# Fitting a nanobody to ribosomal protein uS8c

How does a binder grip a surface where aromatic rings, positive charges and exposed backbone lie side by side? Rings call for close nonpolar contact, while charges and backbone need polar partners. That is the problem posed by small ribosomal subunit protein uS8c from Colocasia esculenta.

The target: MVRVSVLNDALKSMYNAEKRGKRQVLIRPSSKVIIKFLLVMQKHGYIGEFEYVDDHRAGKIVVELNGRLNKCGVISPRFDVGVKDIESWTERLLPSRQFGYIVLTTSAGIMDHEEARRKNVGGKVLGFFY

The starting nanobody: EVQLVESGGGLVQPGGSLRLSCAASGYTFDIFLWGWYRQAPGKGREFVAAILTEGQIQYADSVKGRFTISRDNSKNTVYLQMNSLRAEDTAVYYCAALITGDDPDEYWGQGTQVTVSS

The two are predicted to dock like this:
Amino acid sequence: MVRVSVLNDALKSMYNAEKRGKRQVLIRPSSKVIIKFLLVMQKHGYIGEFEYVDDHRAGKIVVELNGRLNKCGVISPRFDVGVKDIESWTERLLPSRQFGYIVLTTSAGIMDHEEARRKNVGGKVLGFFY
Amino acid sequence: EVQLVESGGGLVQPGGSLRLSCAASGYTFDIFLWGWYRQAPGKGREFVAAILTEGQIQYADSVKGRFTISRDNSKNTVYLQMNSLRAEDTAVYYCAALITGDDPDEYWGQGTQVTVSS
Repeated sequence: MVRVSVLNDALKSMYNAEKRGKRQVLIRPSSKVIIKFLLVMQKHGYIGEFEYVDDHRAGKIVVELNGRLNKCGVISPRFDVGVKDIESWTERLLPSRQFGYIVLTTSAGIMDHEEARRKNVGGKVLGFFY
Repeated sequence: EVQLVESGGGLVQPGGSLRLSCAASGYTFDIFLWGWYRQAPGKGREFVAAILTEGQIQYADSVKGRFTISRDNSKNTVYLQMNSLRAEDTAVYYCAALITGDDPDEYWGQGTQVTVSS
């Protein structure tokens, strides 16, 4: 059972690679949760392109890094967060209200906290990046 | 740098109690999330209990009603009171903390062994 370690390993690899100034990082294994997390990061410009590579096993992902990722991480356990609680979480977890994102898993999918607020849905906290 | 040191583990009979402690040292301002996780032989690490700075607490279903997490900020220590212990609670118990502020990161202790056996 490696649920926390798979996403956590992926995010640690990305942070470590960005900190070392690398332009790419290999994420192994892949998962649907990892891909959806990456899509949120890419949407906001914190990473470049990424490509899934089917190796007929658990898969791998090559992610382009662009120097904009300062930190990312997983929150474990996945605490419940209602729409009204989002502001408190951003104040405590992110460096400022205008920088960074909290990623939630909700009944409407995996999304950042701004989308969750717009859709008026709560969920569970997966992690953050900034 | 933050260091976490667990203590209070040991051998106990089923139905018994133990109190684990985890002391934080180093730059420990702004511990946002503090929790206990455990790993039984041959299994992955699993969540046990966690407490947020604002006081929100979460327990794994398997320990609800038997375990109580608390923290003492004056001592930079989090506790896990474990009552009504069962054989399946046997594991290495790890303390972990998420620190925010100037150097946000997660930190883990080295673990303390809890063995529940007659």

All structures and binding effects here are computed, and none is measured. Numbering is sequential along each chain, with no antibody scheme. Mutations are always in the binder, and each trial is compared with the template, the best design so far.

## Trial 1

Binder Thr53, in CDR2, rests against target Arg92. How would p.Thr53Asp change the interaction?

It is predicted to strengthen it. Asp53 forms a salt bridge with Arg92, and pairing that charge probably explains the gain. Binder Thr100 also reaches Arg92, while binder Glu106 loses its bridge to target Lys12. This becomes the template.

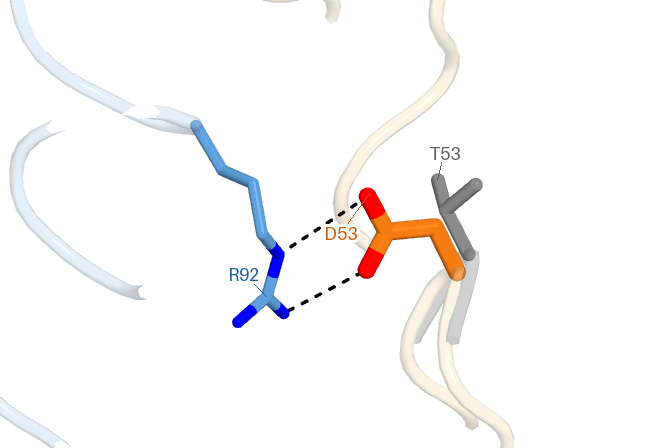
The p.Thr53Asp site beside target Arg92, with the old side chain gray, the new one orange and target residues blue. In every panel, a dashed line is a polar contact in that particular model; the discussion ignores those that don't recur across predictions.

## Trial 2

Binder Leu33, in CDR1, lies against target Phe79. What is the verdict on p.Leu33Ile?

Strongly detrimental, by prediction, with no reliable docking. Isoleucine branches closer to the backbone than leucine, which may fit poorly here.

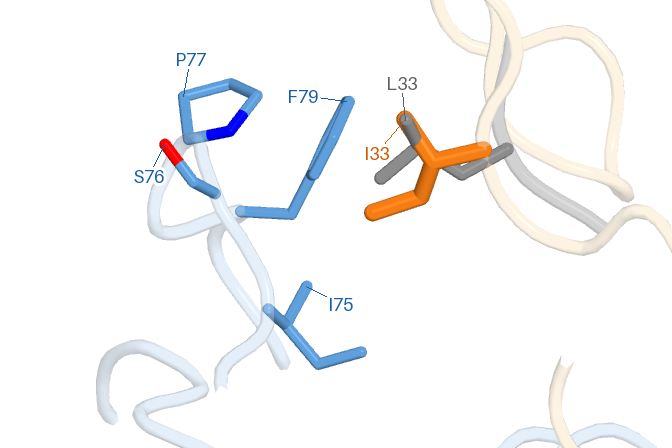
The p.Leu33Ile variant overlaid on the earlier pose, near target Ile75, Ser76, Pro77 and Phe79.

## Trial 3

Binder Phe32 contacts target Trp89 and Arg92, and binder Gln56 contacts target Phe79. Does combining p.Phe32Leu and p.Gln56Asn damage binding?

It does; predicted binding suffers, and the binder's placement is uncertain. Both side chains shrink and may fall short of their partners, but we cannot separate their effects.

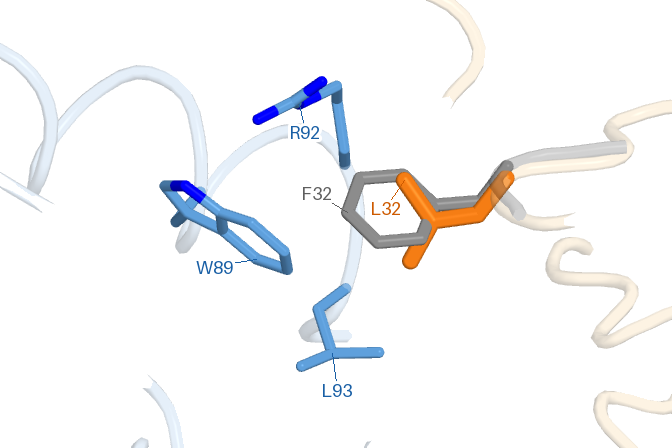
The p.Phe32Leu site with target Trp89, Arg92 and Leu93.

## Trial 4

Binder Glu54 forms a salt bridge with target Arg92, while Glu106, in CDR3, only grazes target Asn8 and Lys12. Is p.Glu54Thr with p.Glu106Tyr an upgrade or a downgrade?

A predicted upgrade, and our new template. Thr54 hardly reaches Arg92, but Tyr106 hydrogen-bonds to the target backbone at Val74 and Ser76. Binder Gln56 bonds to the backbone of target Asp80, and binder Asp103 replaces Asp105 as partner to target Lys71. With Asp53 already serving Arg92, Glu54 may be redundant, though neither mutation is tested alone.

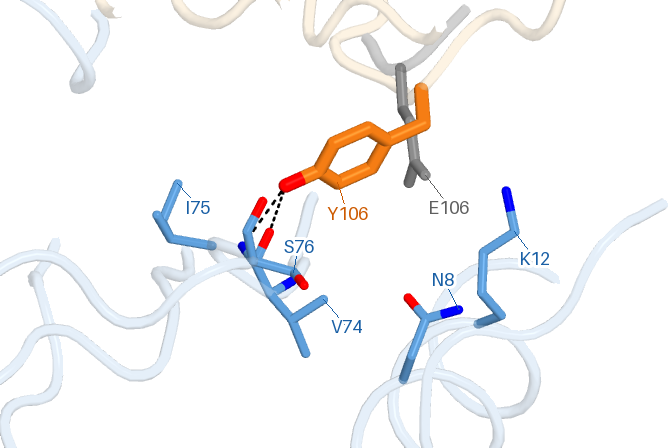
The p.Glu106Tyr site with target Asn8, Lys12, Val74, Ile75 and Ser76.

## Trial 5

Binder Asp30 has no stable contact, Ile57 brushes target Phe79, and Gln58 lies against target Pro77 and Phe79. Binder Pro104 touches target Lys71, Phe128 and Tyr130, its backbone bonding to Lys71. What happens with p.Asp30Asn, p.Ile57Thr, p.Gln58Arg and p.Pro104Val together?

Predicted binding improves, and all four enter the template. Asn30 and Thr57 remain peripheral. Arg58 keeps the packing and bonds to the backbone of target Arg78, despite the like charge of target Lys124 nearby. Val104 contacts Phe128 and Tyr130, and its backbone bonds to Tyr130.

Binder Asp103 also bonds to Tyr130 and Asp105 regains Lys71, while Gln56 releases Asp80. The new hydrogen bonds plausibly help, but no single mutation can claim the credit.

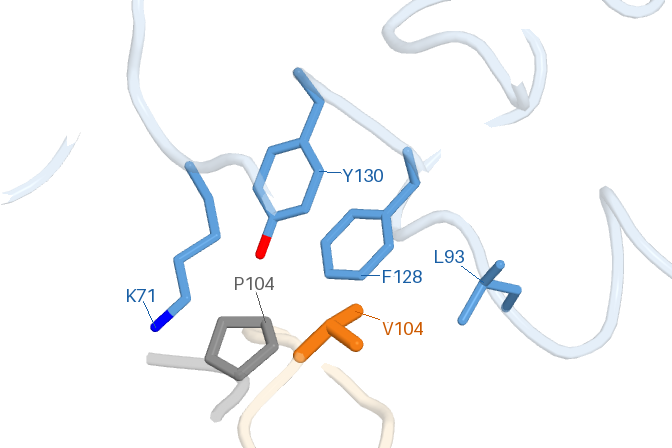
The p.Pro104Val site with target Lys71, Leu93, Phe128 and Tyr130.

## Trial 6

Binder Leu33 and Gln56 both touch target Phe79. If we can afford only variants that improve binding, does p.Leu33Ile with p.Gln56Glu qualify?

It doesn't; predicted binding goes down. Ile33 still meets Phe79, but Glu56 scarcely does. Binder Ala50, Leu52 and Thr100 lose target Phe79, Trp89 and Leu93 respectively, suggesting a looser nonpolar core.

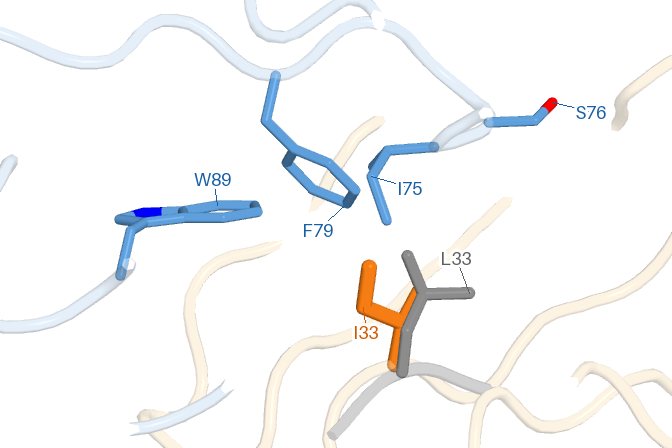
The p.Leu33Ile site with target Ile75, Ser76, Phe79 and Trp89.

## Trial 7

Binder Arg58 lies along target Pro77 and Phe79 and bonds to the Arg78 backbone. How would p.Arg58Tyr change the interaction?

It is predicted to weaken it greatly. Tyr58 keeps only Phe79, and binder Phe32, Ala50 and Leu52 lose target Leu93, Pro77 and Phe79 respectively. A rigid ring probably cannot follow this loop as a flexible chain can, even though it removes the like charge near target Lys124.

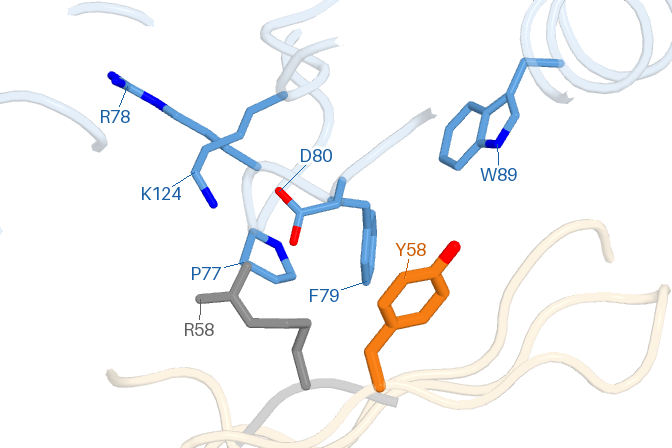
The p.Arg58Tyr site with target Pro77, Arg78, Phe79, Asp80, Trp89 and Lys124.

## Trial 8

Binder Phe32 covers target Trp89, Arg92 and Leu93, binder Leu33 and Gln56 touch target Phe79, and binder Tyr106 bonds to target backbone. What is the verdict on p.Phe32Leu, p.Leu33Gln, p.Gln56Asn and p.Tyr106Glu together?

Detrimental in the model. Leu32 retains only Arg92, Gln33 trades Phe79 for a bond to the target's Ser76 backbone, Asn56 keeps Phe79, and Glu106 finds no lasting partner. The new polar bond apparently cannot repay the combined losses.

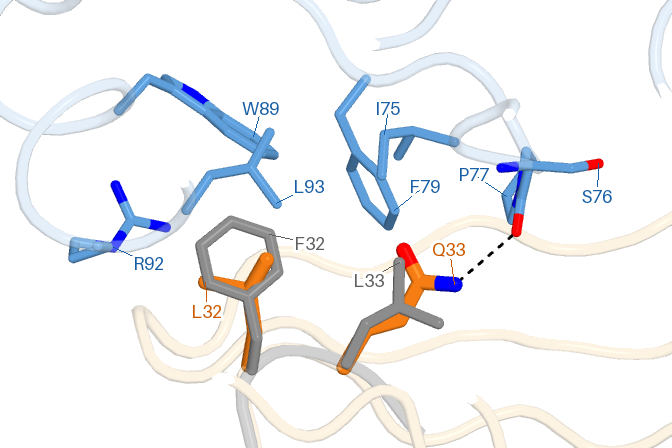
The p.Phe32Leu and p.Leu33Gln sites with target Ile75, Ser76, Pro77, Phe79, Trp89, Arg92 and Leu93.

## Trial 9

Binder Leu33 sits against target Phe79. Does p.Leu33Ile alone damage binding in the present template?

It does; computed binding suffers. Ile33 keeps Phe79, yet binder Thr100 loses target Leu93, Val104 loses its packing against target Tyr130, and Tyr106 loses its bond to target Val74. The altered branching may shift how CDR3 sits.

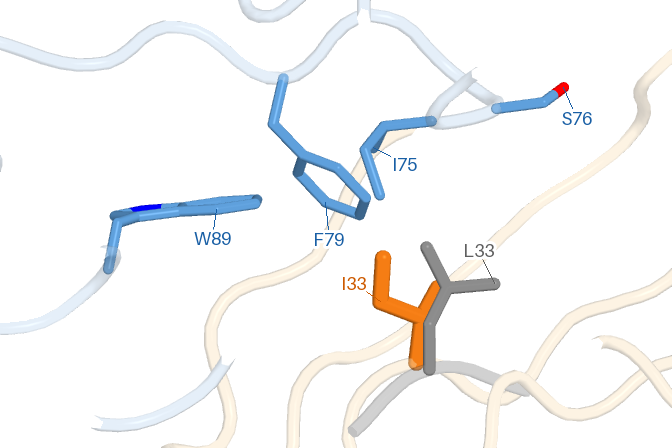
The p.Leu33Ile site with target Ile75, Ser76, Phe79 and Trp89.

## Trial 10

Binder Phe32 covers the target helix around Trp89, while Asp103, Asp105 and Tyr106 engage target Tyr130, Lys71 and the Val74 and Ser76 backbone respectively. Do p.Phe32Tyr, p.Asp103Leu, p.Asp105Glu and p.Tyr106Lys make an upgrade or a downgrade?

A large predicted downgrade. No dependable complex emerges, so contacts cannot identify the cause. Adding lysine while removing an acid may suit this basic surface poorly.

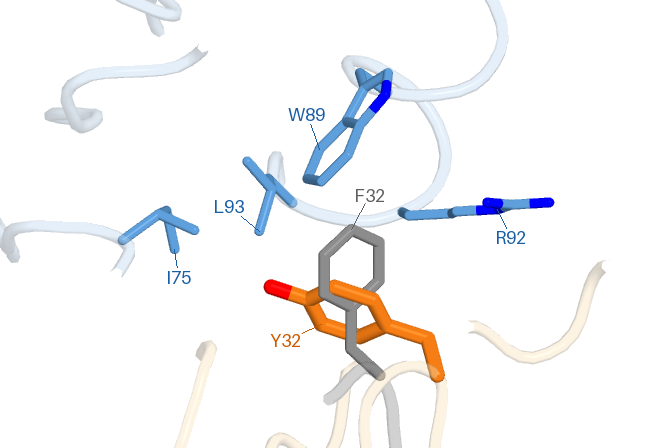
The p.Phe32Tyr site with target Ile75, Trp89, Arg92 and Leu93.

## Trial 11

Binder Tyr106 hydrogen-bonds to the target backbone at Val74 and Ser76. What happens when the binder carries p.Tyr106Met?

Predicted binding stays about level, and the template keeps tyrosine. Met106 makes no persistent contact, so those bonds seem to add little net benefit, perhaps because water can satisfy the same groups.

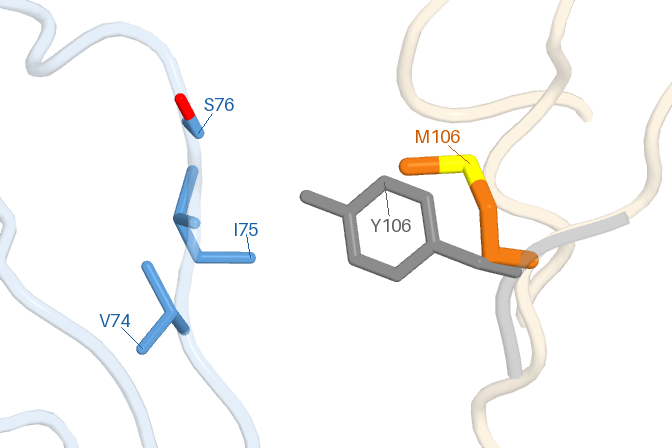
The p.Tyr106Met site with target Val74, Ile75 and Ser76.

## Trial 12

Binder Leu33, Ala50, Leu52 and Arg58 surround target Phe79. Ala50 and Arg58 also touch target Pro77, and Leu52 touches target Trp89. Do p.Leu33Phe, p.Ala50Thr, p.Leu52Ile and p.Arg58Leu together earn a place in a budget reserved for improvements?

They don't; predicted binding falls sharply. Phe33 spreads across target Ile75, Ser76, Pro77, Phe79 and Trp89, and Thr50 keeps alanine's partners. However, Ile52 loses Trp89 and Leu58 lacks the bond to the target's Arg78 backbone. The extra contact may reflect crowding.

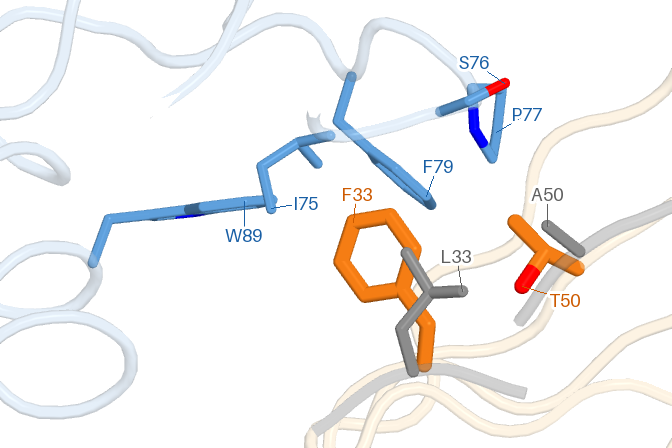
The p.Leu33Phe and p.Ala50Thr sites with target Ile75, Ser76, Pro77, Phe79 and Trp89.

## Trial 13

Binder Phe32 and Leu52 share target Trp89, Asp103 bonds to target Tyr130, and Tyr106 bonds to target backbone. How would p.Phe32Ser, p.Leu52Thr, p.Asp103Leu and p.Tyr106Ala change the interaction?

They are expected to weaken it severely, and the model finds no convincing placement. Small polar residues at 32 and 52 probably leave Trp89 poorly covered, though the other mutations may contribute.

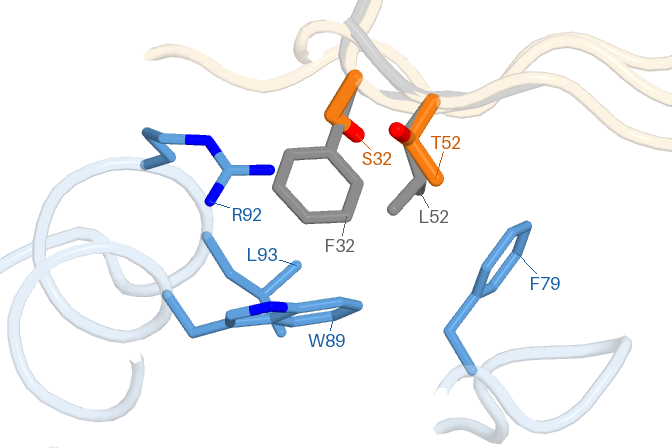
The p.Phe32Ser and p.Leu52Thr sites overlaid on the earlier pose, with target Phe79, Trp89, Arg92 and Leu93.

## Trial 14

Binder Val104 meets target Phe128 and Tyr130, and Asp105 pairs with target Lys71. What is the verdict on p.Val104Leu with p.Asp105Phe?

Detrimental, the model predicts. Leu104 touches Lys71 and Phe128 but loses Tyr130, and Phe105 merely skims target Tyr15 and Lys71. Binder Asp103 and Tyr37 lose their bonds to target Tyr130 and Ser76. Added bulk seems a poor exchange for these polar links.

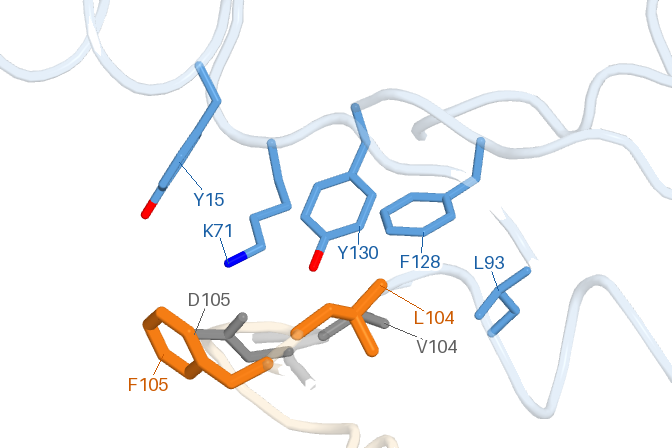
The p.Val104Leu and p.Asp105Phe sites with target Tyr15, Lys71, Leu93, Phe128 and Tyr130.

## Trial 15

Binder Phe32 and Leu52 contact target Trp89, Asp53 pairs with target Arg92, and Thr54 lightly touches that arginine. Do p.Phe32Tyr, p.Leu52His, p.Asp53Glu and p.Thr54Ile together damage binding?

They do; predicted binding suffers badly, and no trustworthy pose remains. Polar groups beside Trp89 may be costly to bury, but the cause is unresolved.

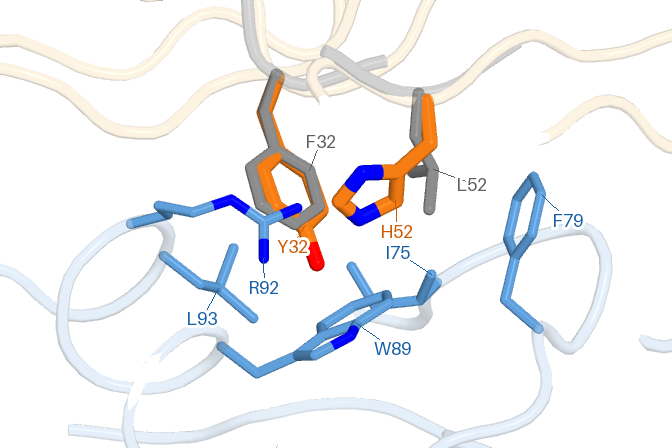
The p.Phe32Tyr and p.Leu52His sites overlaid on the earlier pose, with target Ile75, Phe79, Trp89, Arg92 and Leu93.

## What the target wants

The best design comes from trial 5 and carries the mutations of trials 1, 4 and 5. Its interface is confidently modelled, and its predicted binding is far better than that of the start.

Its sequence: EVQLVESGGGLVQPGGSLRLSCAASGYTFNIFLWGWYRQAPGKGREFVAAILDTGQTRYADSVKGRFTISRDNSKNTVYLQMNSLRAEDTAVYYCAALITGDDVDYYWGQGTQVTVSS

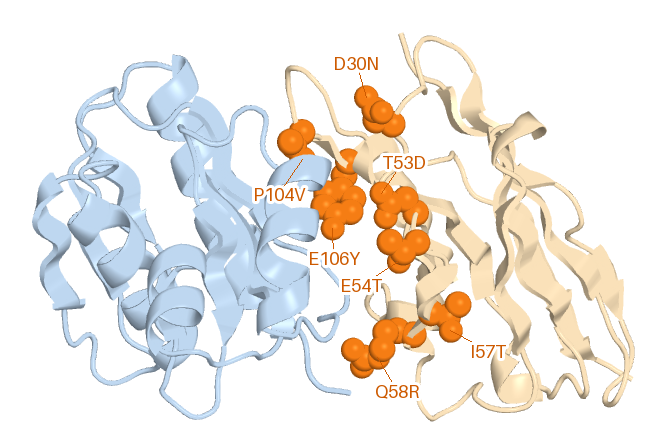
The final complex, with the target pale blue, the binder pale orange and side chains differing from the start as orange spheres.

The predictions favor a closely fitted nonpolar core, with binder Phe32, Leu33, Phe47, Ala50, Leu52 and Thr100 covering target Pro77, Phe79, Trp89 and Leu93. Around it they favor an acid at binder 53 for target Arg92, and a flexible arginine at 58 reaching the target's Arg78 backbone. In CDR3, they favor Asp103 and Val104 at target Tyr130, and Asp105 at target Lys71. Binder Tyr37 bonds to the target's Ser76 backbone, while position 106 accepts tyrosine or methionine.

The clearest things to avoid are isoleucine at binder 33 and tyrosine at 58, each unfavorable on its own. Replacing binder Phe32 or Leu52, or removing the CDR3 aspartates, also lowers predicted binding, though that evidence comes only from combined mutations.